# Substitutions in a minibinder against an acid phosphatase

The starting design is an 83-residue minibinder that rests two helices against an acid phosphatase from Oecophyllibacter saccharovorans.

Target sequence: MAAVTLTVWGSVPAAGFAVPPPNVSAAMRAADAYHDSGAYQKDFDAVIAQASQYLAQQAPKVSHPAIVLDVDETVLSNWPQIHANHYGDFDHGDCSRLPAGPCGEHAWVRLAQAPVFPATRQLIRQAEAEHVAVFLLTGRHERHRADVVRNLHQQGVTGWTAFYMRPDGEHRPAASFKPEVRARIEAQGYHILETIGDQPSDLSGGHAQRGFLLPNPFYSVE

Starting design: MTIEELALKNMAKTMKTLIEINKAGLTDLAVEYQKNYHKIMEKLAKKAEKGGDNEEVDEDYIDEDDIEYDKKVQKLLKKLKKQ

Predicted structure:
Amino acid sequence: MAAVTLTVWGSVPAAGFAVPPPNVSAAMRAADAYHDSGAYQKDFDAVIAQASQYLAQQAPKVSHPAIVLDVDETVLSNWPQIHANHYGDFDHGDCSRLPAGPCGEHAWVRLAQAPVFPATRQLIRQAEAEHVAVFLLTGRHERHRADVVRNLHQQGVTGWTAFYMRPDGEHRPAASFKPEVRARIEAQGYHILETIGDQPSDLSGGHAQRGFLLPNPFYSVE
Amino acid sequence: MTIEELALKNMAKTMKTLIEINKAGLTDLAVEYQKNYHKIMEKLAKKAEKGGDNEEVDEDYIDEDDIEYDKKVQKLLKKLKKQ
Repeated sequence: MAAVTLTVWGSVPAAGFAVPPPNVSAAMRAADAYHDSGAYQKDFDAVIAQASQYLAQQAPKVSHPAIVLDVDETVLSNWPQIHANHYGDFDHGDCSRLPAGPCGEHAWVRLAQAPVFPATRQLIRQAEAEHVAVFLLTGRHERHRADVVRNLHQQGVTGWTAFYMRPDGEHRPAASFKPEVRARIEAQGYHILETIGDQPSDLSGGHAQRGFLLPNPFYSVE
Repeated sequence: MTIEELALKNMAKTMKTLIEINKAGLTDLAVEYQKNYHKIMEKLAKKAEKGGDNEEVDEDYIDEDDIEYDKKVQKLLKKLKKQ
């Protein structure tokens, strides 16, 4: 399987229209409350603040400093889709009923309306100002590049040095693929000060001086 | 407390702990701790499915092994803060 596996609290529906109710409404309401209360943003911003402080301290100490950032739940929020689908995976739905679902993965990506995390946008601007290379590294397949780049630009995110995506023929899990990309970045002469993401696969496998794990209680990826 | 309240409390505690793990620079621990959190949340979700959202539960309903693991992590972080 080349695709990133999204693990959520509820069951995945059969093909068709029906949005399955989550089997575990208490967990969904807790996730909704975490997001809607402002606690998610506060915790997210705290981790980014740590990354910002570390960047400022370490970048002057190395040649060719770089950071590597995931995209989903790191730069761009998929909350509108996640909430509309009740934390479930759906291949169908054109997202025309947002905030209600169904909102399928393909349609959501093409819509290019994922909002940015402002703290991450500012971190990218800080990196540029401090002459730190910024690499984006996503588990999304290369065929989605145009839509993801359009979403990033619409959200005021520019200035990355390179944007690496999953090759369309790459079937290994992100935990295998992403460290290899970081190793290639190092082979180009960069010193990767930070790898930043919301999933274990964004941090594991080395090839970064330090990892920063962003909160994501909404789903997990194998 | 209700299962919903426990899930929210556990989520909040986990996220605050991850902030401290990140601050300490313990990348491998952050990965392990988040995986353990997802395991706990799956268990709470299954319980809510069976017993209903408003069922009263004890705060230490979470599995004994998971509680012991968390105590070890908190002890380590406390020790590191003395630095």

In the first helix, binder Met11 and Met15 lie against target Tyr34 and Pro217. The second helix covers target Pro200, Leu203 and Leu213. All structures and effects on binding described here are computed rather than measured. Each mutant is compared with the baseline, the best design up to that point.

## 1. Met41 to Glu, Glu49 to Asp

Binder Met41 has no lasting target contact, and Glu49 grazes target Val24. The mutant is predicted to be a weaker binder than the baseline. Glu41 brushes target Ala27 and Asp49 has no steady partner, changes too small to explain the loss.

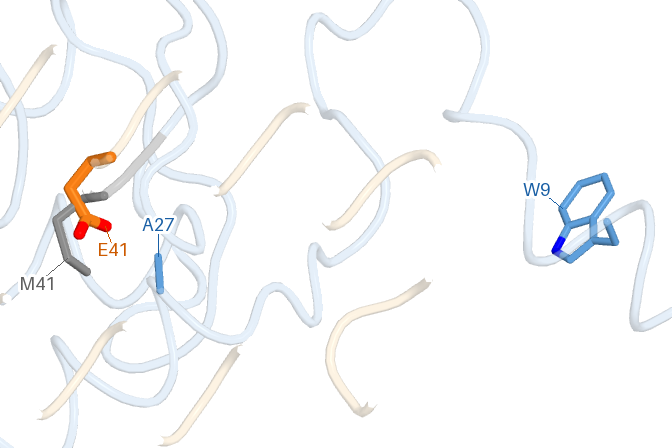
Met41 to Glu near target Trp9 and Ala27, with the old side chain gray, the new one orange and target residues blue. The close-ups each come from a single predicted structure, whose polar contacts are dashed; the discussion ignores those that don't recur across predictions.

## 2. Ala24 to Glu

Binder Ala24 lightly touches target Arg210. If we introduce Glu, we expect looser binding. The mutant cannot be placed reliably, so nothing shows the acid pairing with the arginine.

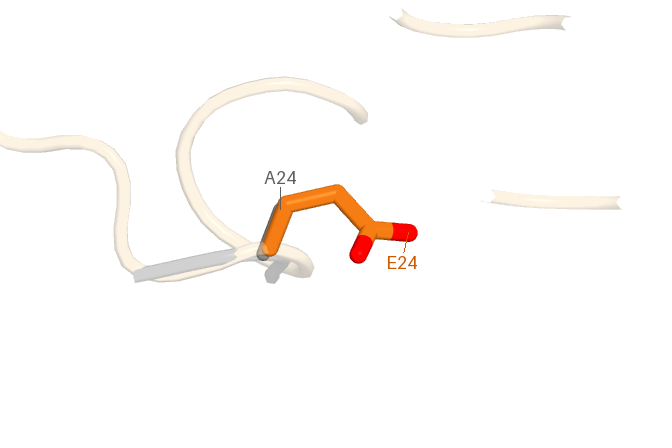
Ala24 to Glu, with no target residue near enough to draw.

## 3. Glu4 to Leu, Ile19 to Val, Lys23 to Ser, Glu49 to Gln

Binder Glu4 forms a salt bridge with target Arg29, and Ile19 rests on target Asp43 and Ala46. Binder Lys23 has backbone hydrogen bonds with target Gln50 and Arg210, while Glu49 is peripheral. These substitutions should make binding much weaker. The pose becomes uncertain, and the removed salt bridge is only one possible cause.

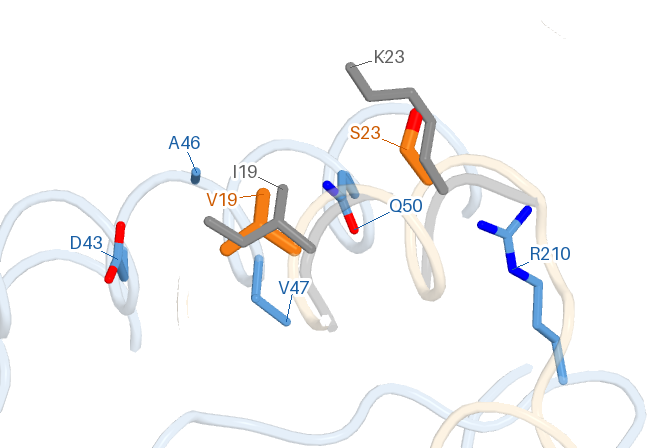
Ile19 to Val and Lys23 to Ser near target Asp43, Gln50 and Arg210.

## 4. Asn22 to Ile, Lys23 to His

Binder Asn22 hydrogen-bonds to the backbone of target Leu213 and, like Lys23, has a backbone hydrogen bond with target Arg210. This mutant is computed to bind far less strongly, with no dependable pose. Isoleucine cannot make asparagine's side-chain hydrogen bonds, although His23 may also contribute.

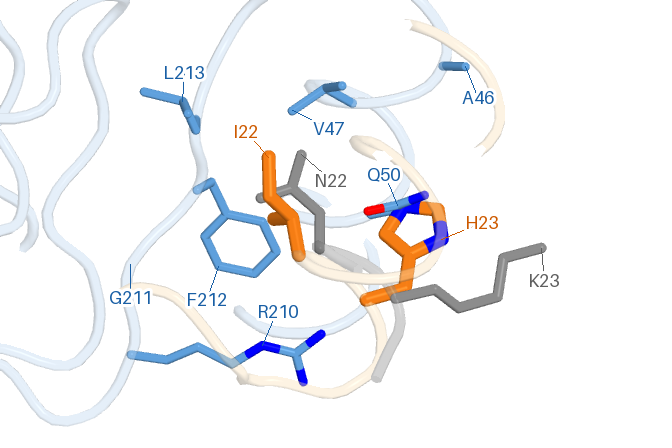
Asn22 to Ile and Lys23 to His, overlaid on the earlier pose near target Arg210 and Leu213.

## 5. Ala7 to Glu, Leu18 to Tyr

Binder Ala7 and Leu18 just reach target Ala30 and Leu213, respectively. The mutant is a much weaker predicted binder, and its placement is unresolved. Either larger side chain might crowd the interface.

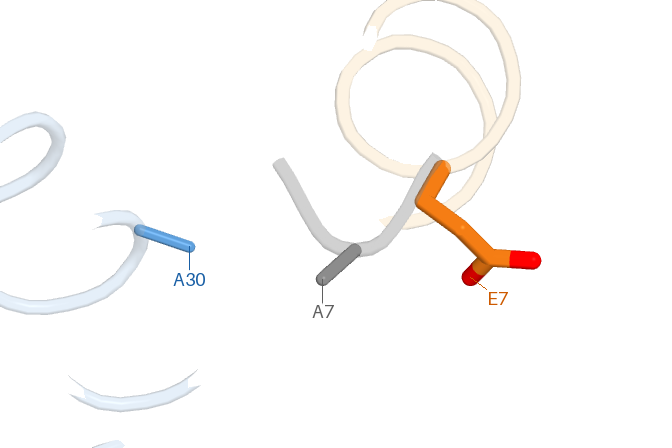
Ala7 to Glu, overlaid on the earlier pose beside target Ala30.

## 6. Ala7 to Met, Leu8 to Phe

Binder Ala7 skims target Ala30, while Leu8 sits against target Ala30 and Ala33. With both substitutions, we expect far looser binding. No reliable arrangement emerges, perhaps because this face of the target helix leaves little room for added bulk.

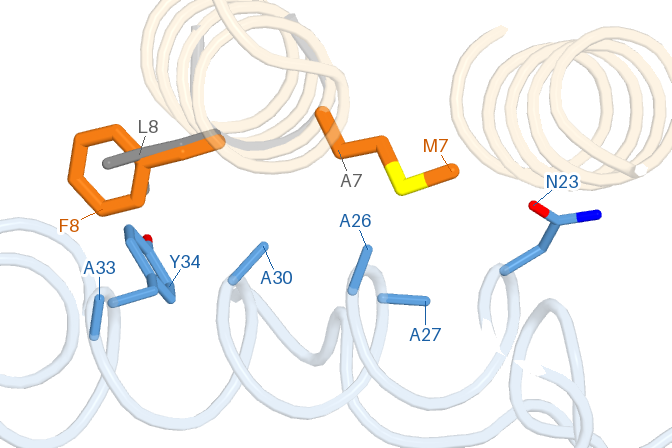
Ala7 to Met and Leu8 to Phe near target Ala26, Ala30 and Ala33.

## 7. Ile19 to Leu, Val31 to Ile, Gln34 to Leu, Lys35 to Tyr

Binder Ile19 meets target Asp43 and Ala46, Val31 and Lys35 meet target Pro200, and Gln34 hydrogen-bonds to the backbone of target Asp198. Adding these substitutions should weaken binding greatly. The binding mode is uncertain, and altered packing cannot be separated from the removal of a polar group at position 34.

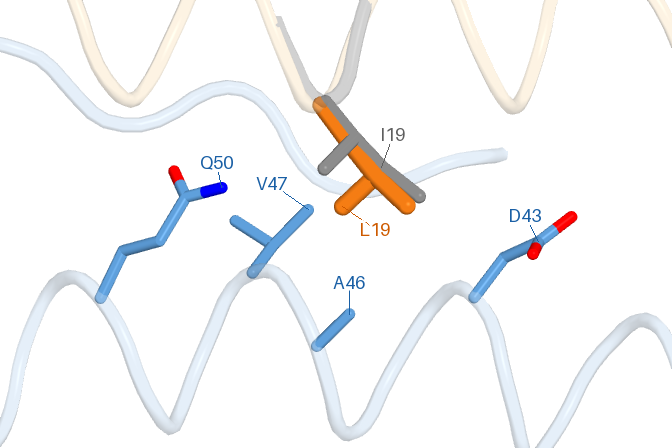
Ile19 to Leu, overlaid on the earlier pose near target Asp43, Ala46 and Val47.

## 8. Leu8 to Glu, Ile19 to Val, Gln34 to Tyr, Asp53 to Ala

Binder Leu8 covers target Ala30 and Ala33, and Ile19 covers target Asp43 and Ala46. Binder Gln34 bonds to the backbone of target Asp198, and Asp53 pairs with target Arg29. The mutant is predicted to bind more strongly and becomes the baseline.

Binder Tyr34 now lies against target Pro200 and Leu213 and hydrogen-bonds to target Gln199 and the backbone of Tyr219. Glu8 and Val19 keep part of the old packing, while Ala53 gives up the salt bridge. A ring with a polar tip plausibly suits this mix of nonpolar side chains and exposed backbone, but its contribution is not isolated.

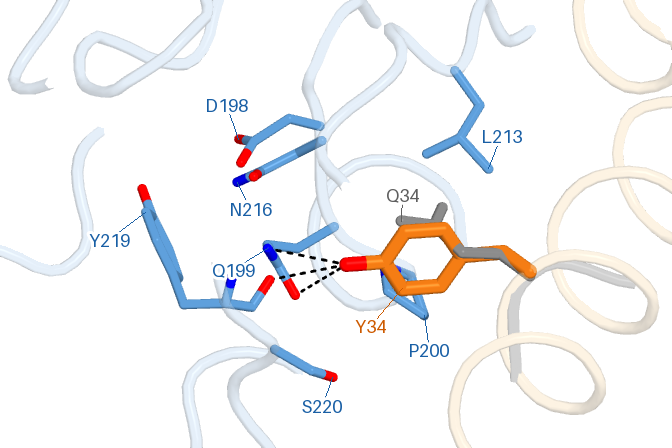
Gln34 to Tyr among target Gln199, Pro200, Leu213 and Tyr219.

## 9. Tyr37 to Phe

Binder Tyr37 leans on target Pro217. The Phe mutant is a stronger predicted binder and is carried forward. The proline contact persists, suggesting that the ring suffices and that the hydroxyl may be costly to bury.

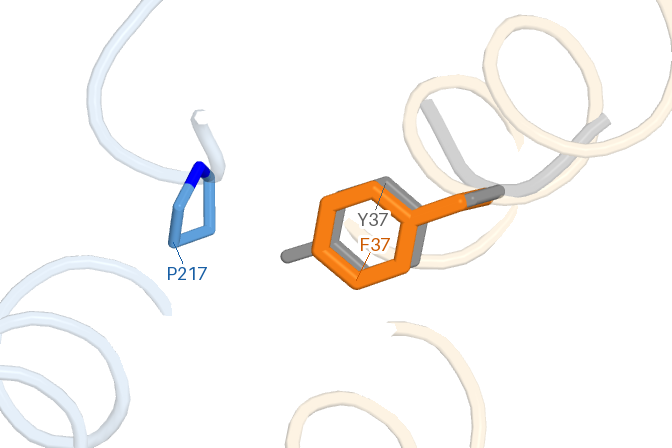
Tyr37 to Phe beside target Pro217.

## 10. His38 to Ile

Binder His38 touches target Pro217 and Ser220. If we introduce Ile, we expect steady binding, so the baseline stays. Binder Ile38 and Met41 reach target Trp9, but binder Tyr34 loses its bond to target Gln199 and other packing shifts. Gains and losses may cancel.

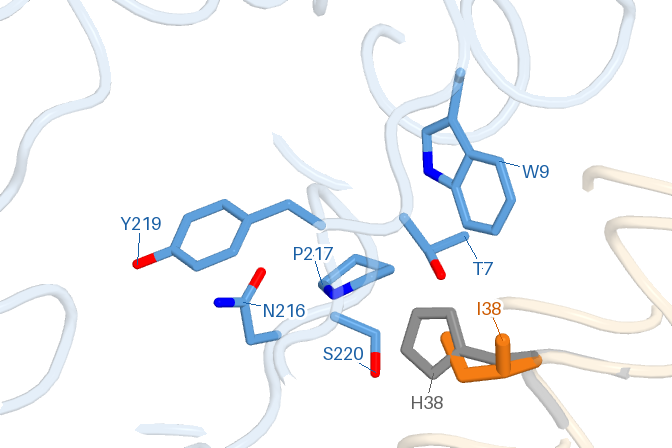
His38 to Ile near target Trp9, Pro217 and Ser220.

## 11. Ala7 to Asp, Met11 to Gln, Phe37 to Leu, Glu42 to Gln

Binder Met11 nestles among target Ala30, Ala31, Tyr34 and Pro217, the last shared with Phe37. Binder Ala7 grazes target Ala26 and Ala30, and Glu42 has no steady partner. These substitutions should make binding much weaker. The pose is unreliable, possibly because polar groups enter a largely nonpolar patch.

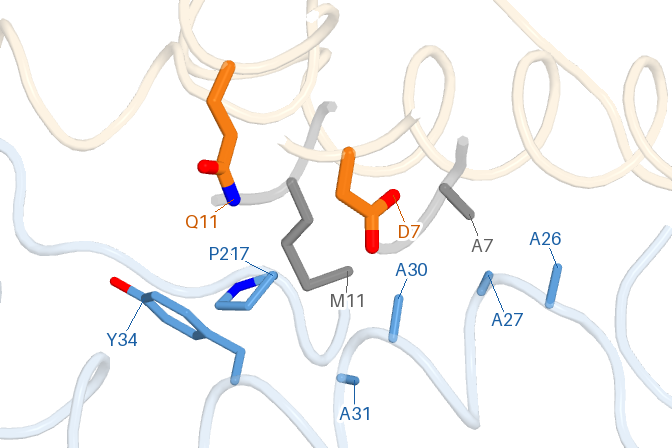
Met11 to Gln and Ala7 to Asp, overlaid on the earlier pose near target Ala30, Tyr34 and Pro217.

## 12. Met15 to Glu

Binder Met15 fits against target Tyr34, Pro215 and Pro217. The mutant is computed to bind far less strongly and finds no settled position. These rings probably need a hydrophobic partner and cannot compensate for a buried charge.

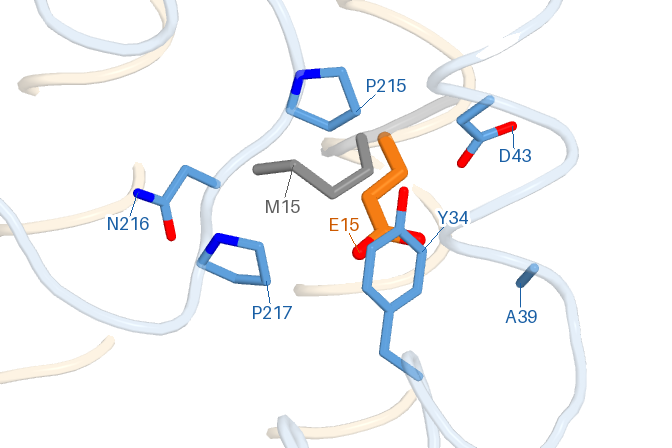
Met15 to Glu, overlaid on the earlier pose near target Tyr34, Pro215 and Pro217.

## 13. Gly25 to Asp, Thr27 to His, Ala48 to Asn, Glu49 to Trp

Binder Thr27 contacts target Leu203 and hydrogen-bonds to the backbone of target Gly211. Binder Gly25 and Ala48 brush target Arg210 and Ala26, respectively, while Glu49 has no lasting contact. The mutant is a much weaker predicted binder, with an uncertain pose. Histidine may not fit threonine's site, or losing glycine may strain the turn between the helices.

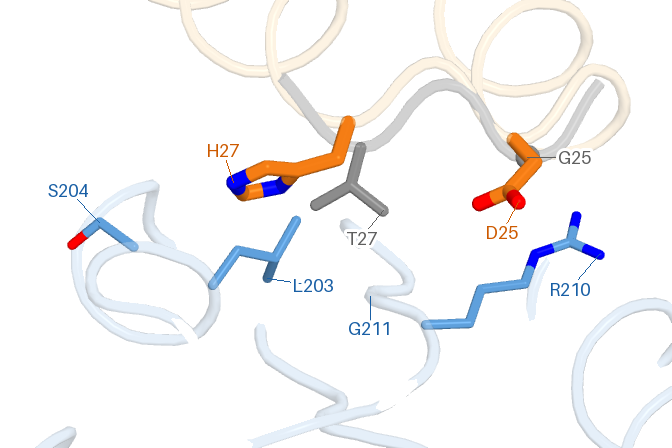
Thr27 to His and Gly25 to Asp near target Leu203, Arg210 and Gly211.

## 14. Ala30 to Asn, Glu49 to Arg

Binder Ala30 abuts target Leu213, and Glu49 has no regular partner. With both substitutions, we expect far looser binding. Arg49 gains contacts with target Asn23 and Val24. Asn30 still meets target Leu213, but binder Leu18 no longer does, so a larger, polar residue may disturb that packing.

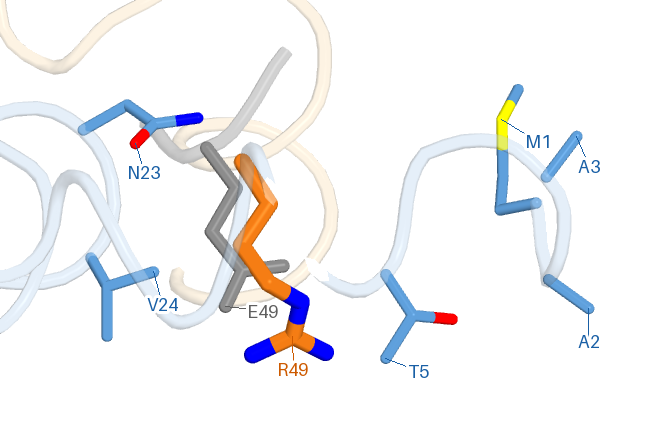
Glu49 to Arg near target Asn23 and Val24.

## 15. Asp28 to Glu

Binder Asp28 makes no sustained target contact. Substituting Glu should make binding weaker. Glu28 has no steady partner either, so the contacts offer no explanation.

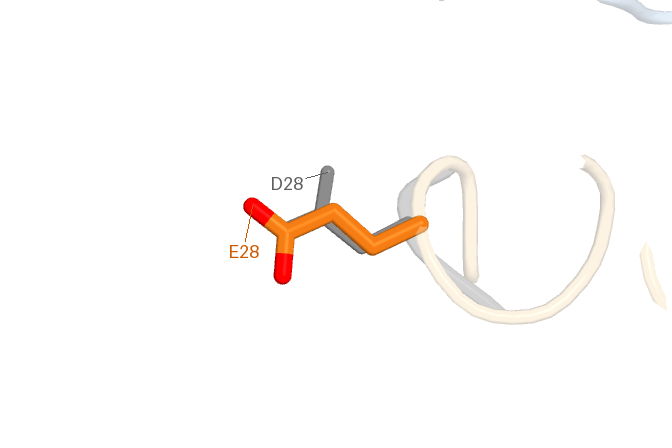
Asp28 to Glu, with no target residue within drawing range.

## 16. Thr14 to Ser, His38 to Ile

Binder Thr14 has no stable target contact, while His38 meets target Pro217 and Ser220. The mutant is predicted to bind more strongly and becomes the baseline.

Binder Ile38 and Met41 again reach target Trp9, and binder Glu42 now hydrogen-bonds to target Thr7. Since Ile38 alone changes predicted binding little, Ser14 appears to matter, by itself or in combination. It gains no target contact and may instead adjust how the helices settle.

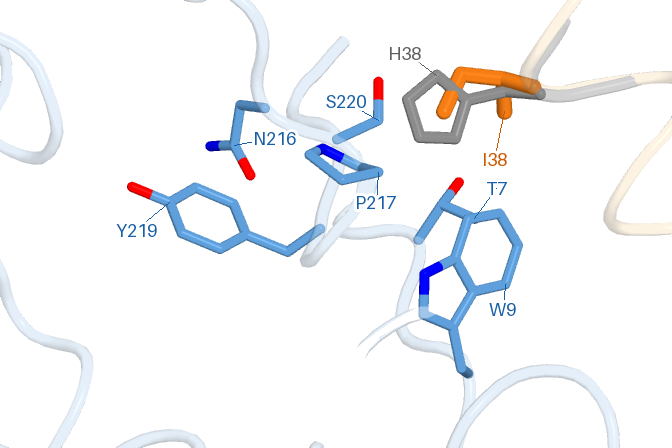
His38 to Ile near target Thr7, Trp9 and Ser220.

## 17. Glu8 to Leu, Tyr34 to Gln, Glu42 to Asn, Lys50 to Asn

Binder Glu8 lies on target Ala30 and Ala33, and binder Tyr34 bonds to the backbone of target Asn216 and Tyr219. Binder Glu42 engages target Thr7 and Trp9, while Lys50 has no steady contact. The mutant is a weaker predicted binder. Although Leu8 adds packing, Gln34 lacks the Tyr219 bond, Asn42 loses both partners and Ile38 leaves Trp9. These losses may together account for the decline.

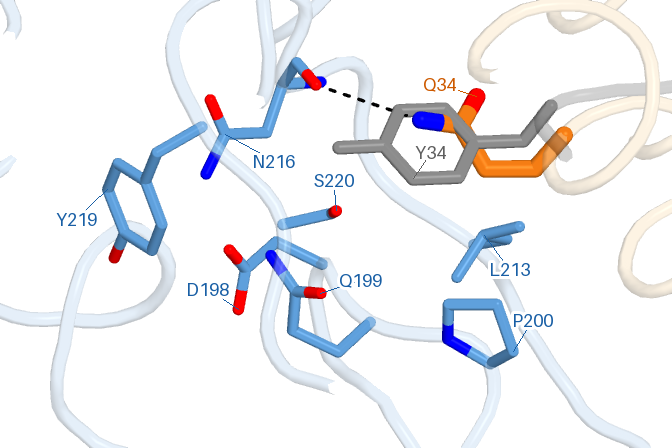
Tyr34 to Gln among target Pro200, Leu213, Asn216 and Tyr219.

## The resulting design and the target's preferences

Mutant 16 is the best overall and is predicted to bind far better than the start. It carries Glu8, Ser14, Val19, Tyr34, Phe37, Ile38 and Ala53.

Final design: MTIEELAEKNMAKSMKTLVEINKAGLTDLAVEYYKNFIKIMEKLAKKAEKGGANEEVDEDYIDEDDIEYDKKVQKLLKKLKKQ

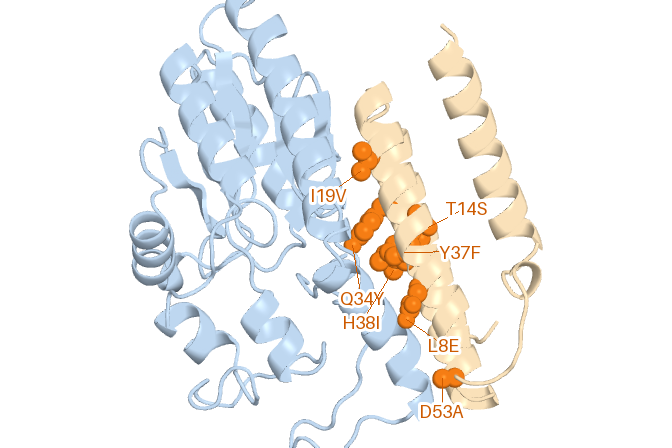
The final complex, with the target pale blue, the binder pale orange and side chains that differ from the start as orange spheres.

The predictions favor hydrophobic cover for the patch around target Tyr34 and Pro217, supplied by binder Met11, Met15 and Phe37. The evidence is most direct for avoiding Glu at position 15 and preferring Phe to Tyr at position 37.

Around target Pro200, Leu203 and Leu213, the favored design uses compact Ala30 and Val31, with Asn22, Thr27 and Tyr34 offering polar groups to the target backbone. At the edges, binder Glu4 pairs with target Arg29, Ile38 and Met41 cover target Trp9, and Glu42 bonds to target Thr7. These preferences rest mostly on contacts and combined substitutions.

The predictions disfavor mutants that enlarge binder Ala7 or Ala30, or replace Asn22 or Thr27, though none of those changes is tested alone. They also disfavor Glu at binder positions 24 and 28, so a residue with little or no target contact should not be assumed free to change.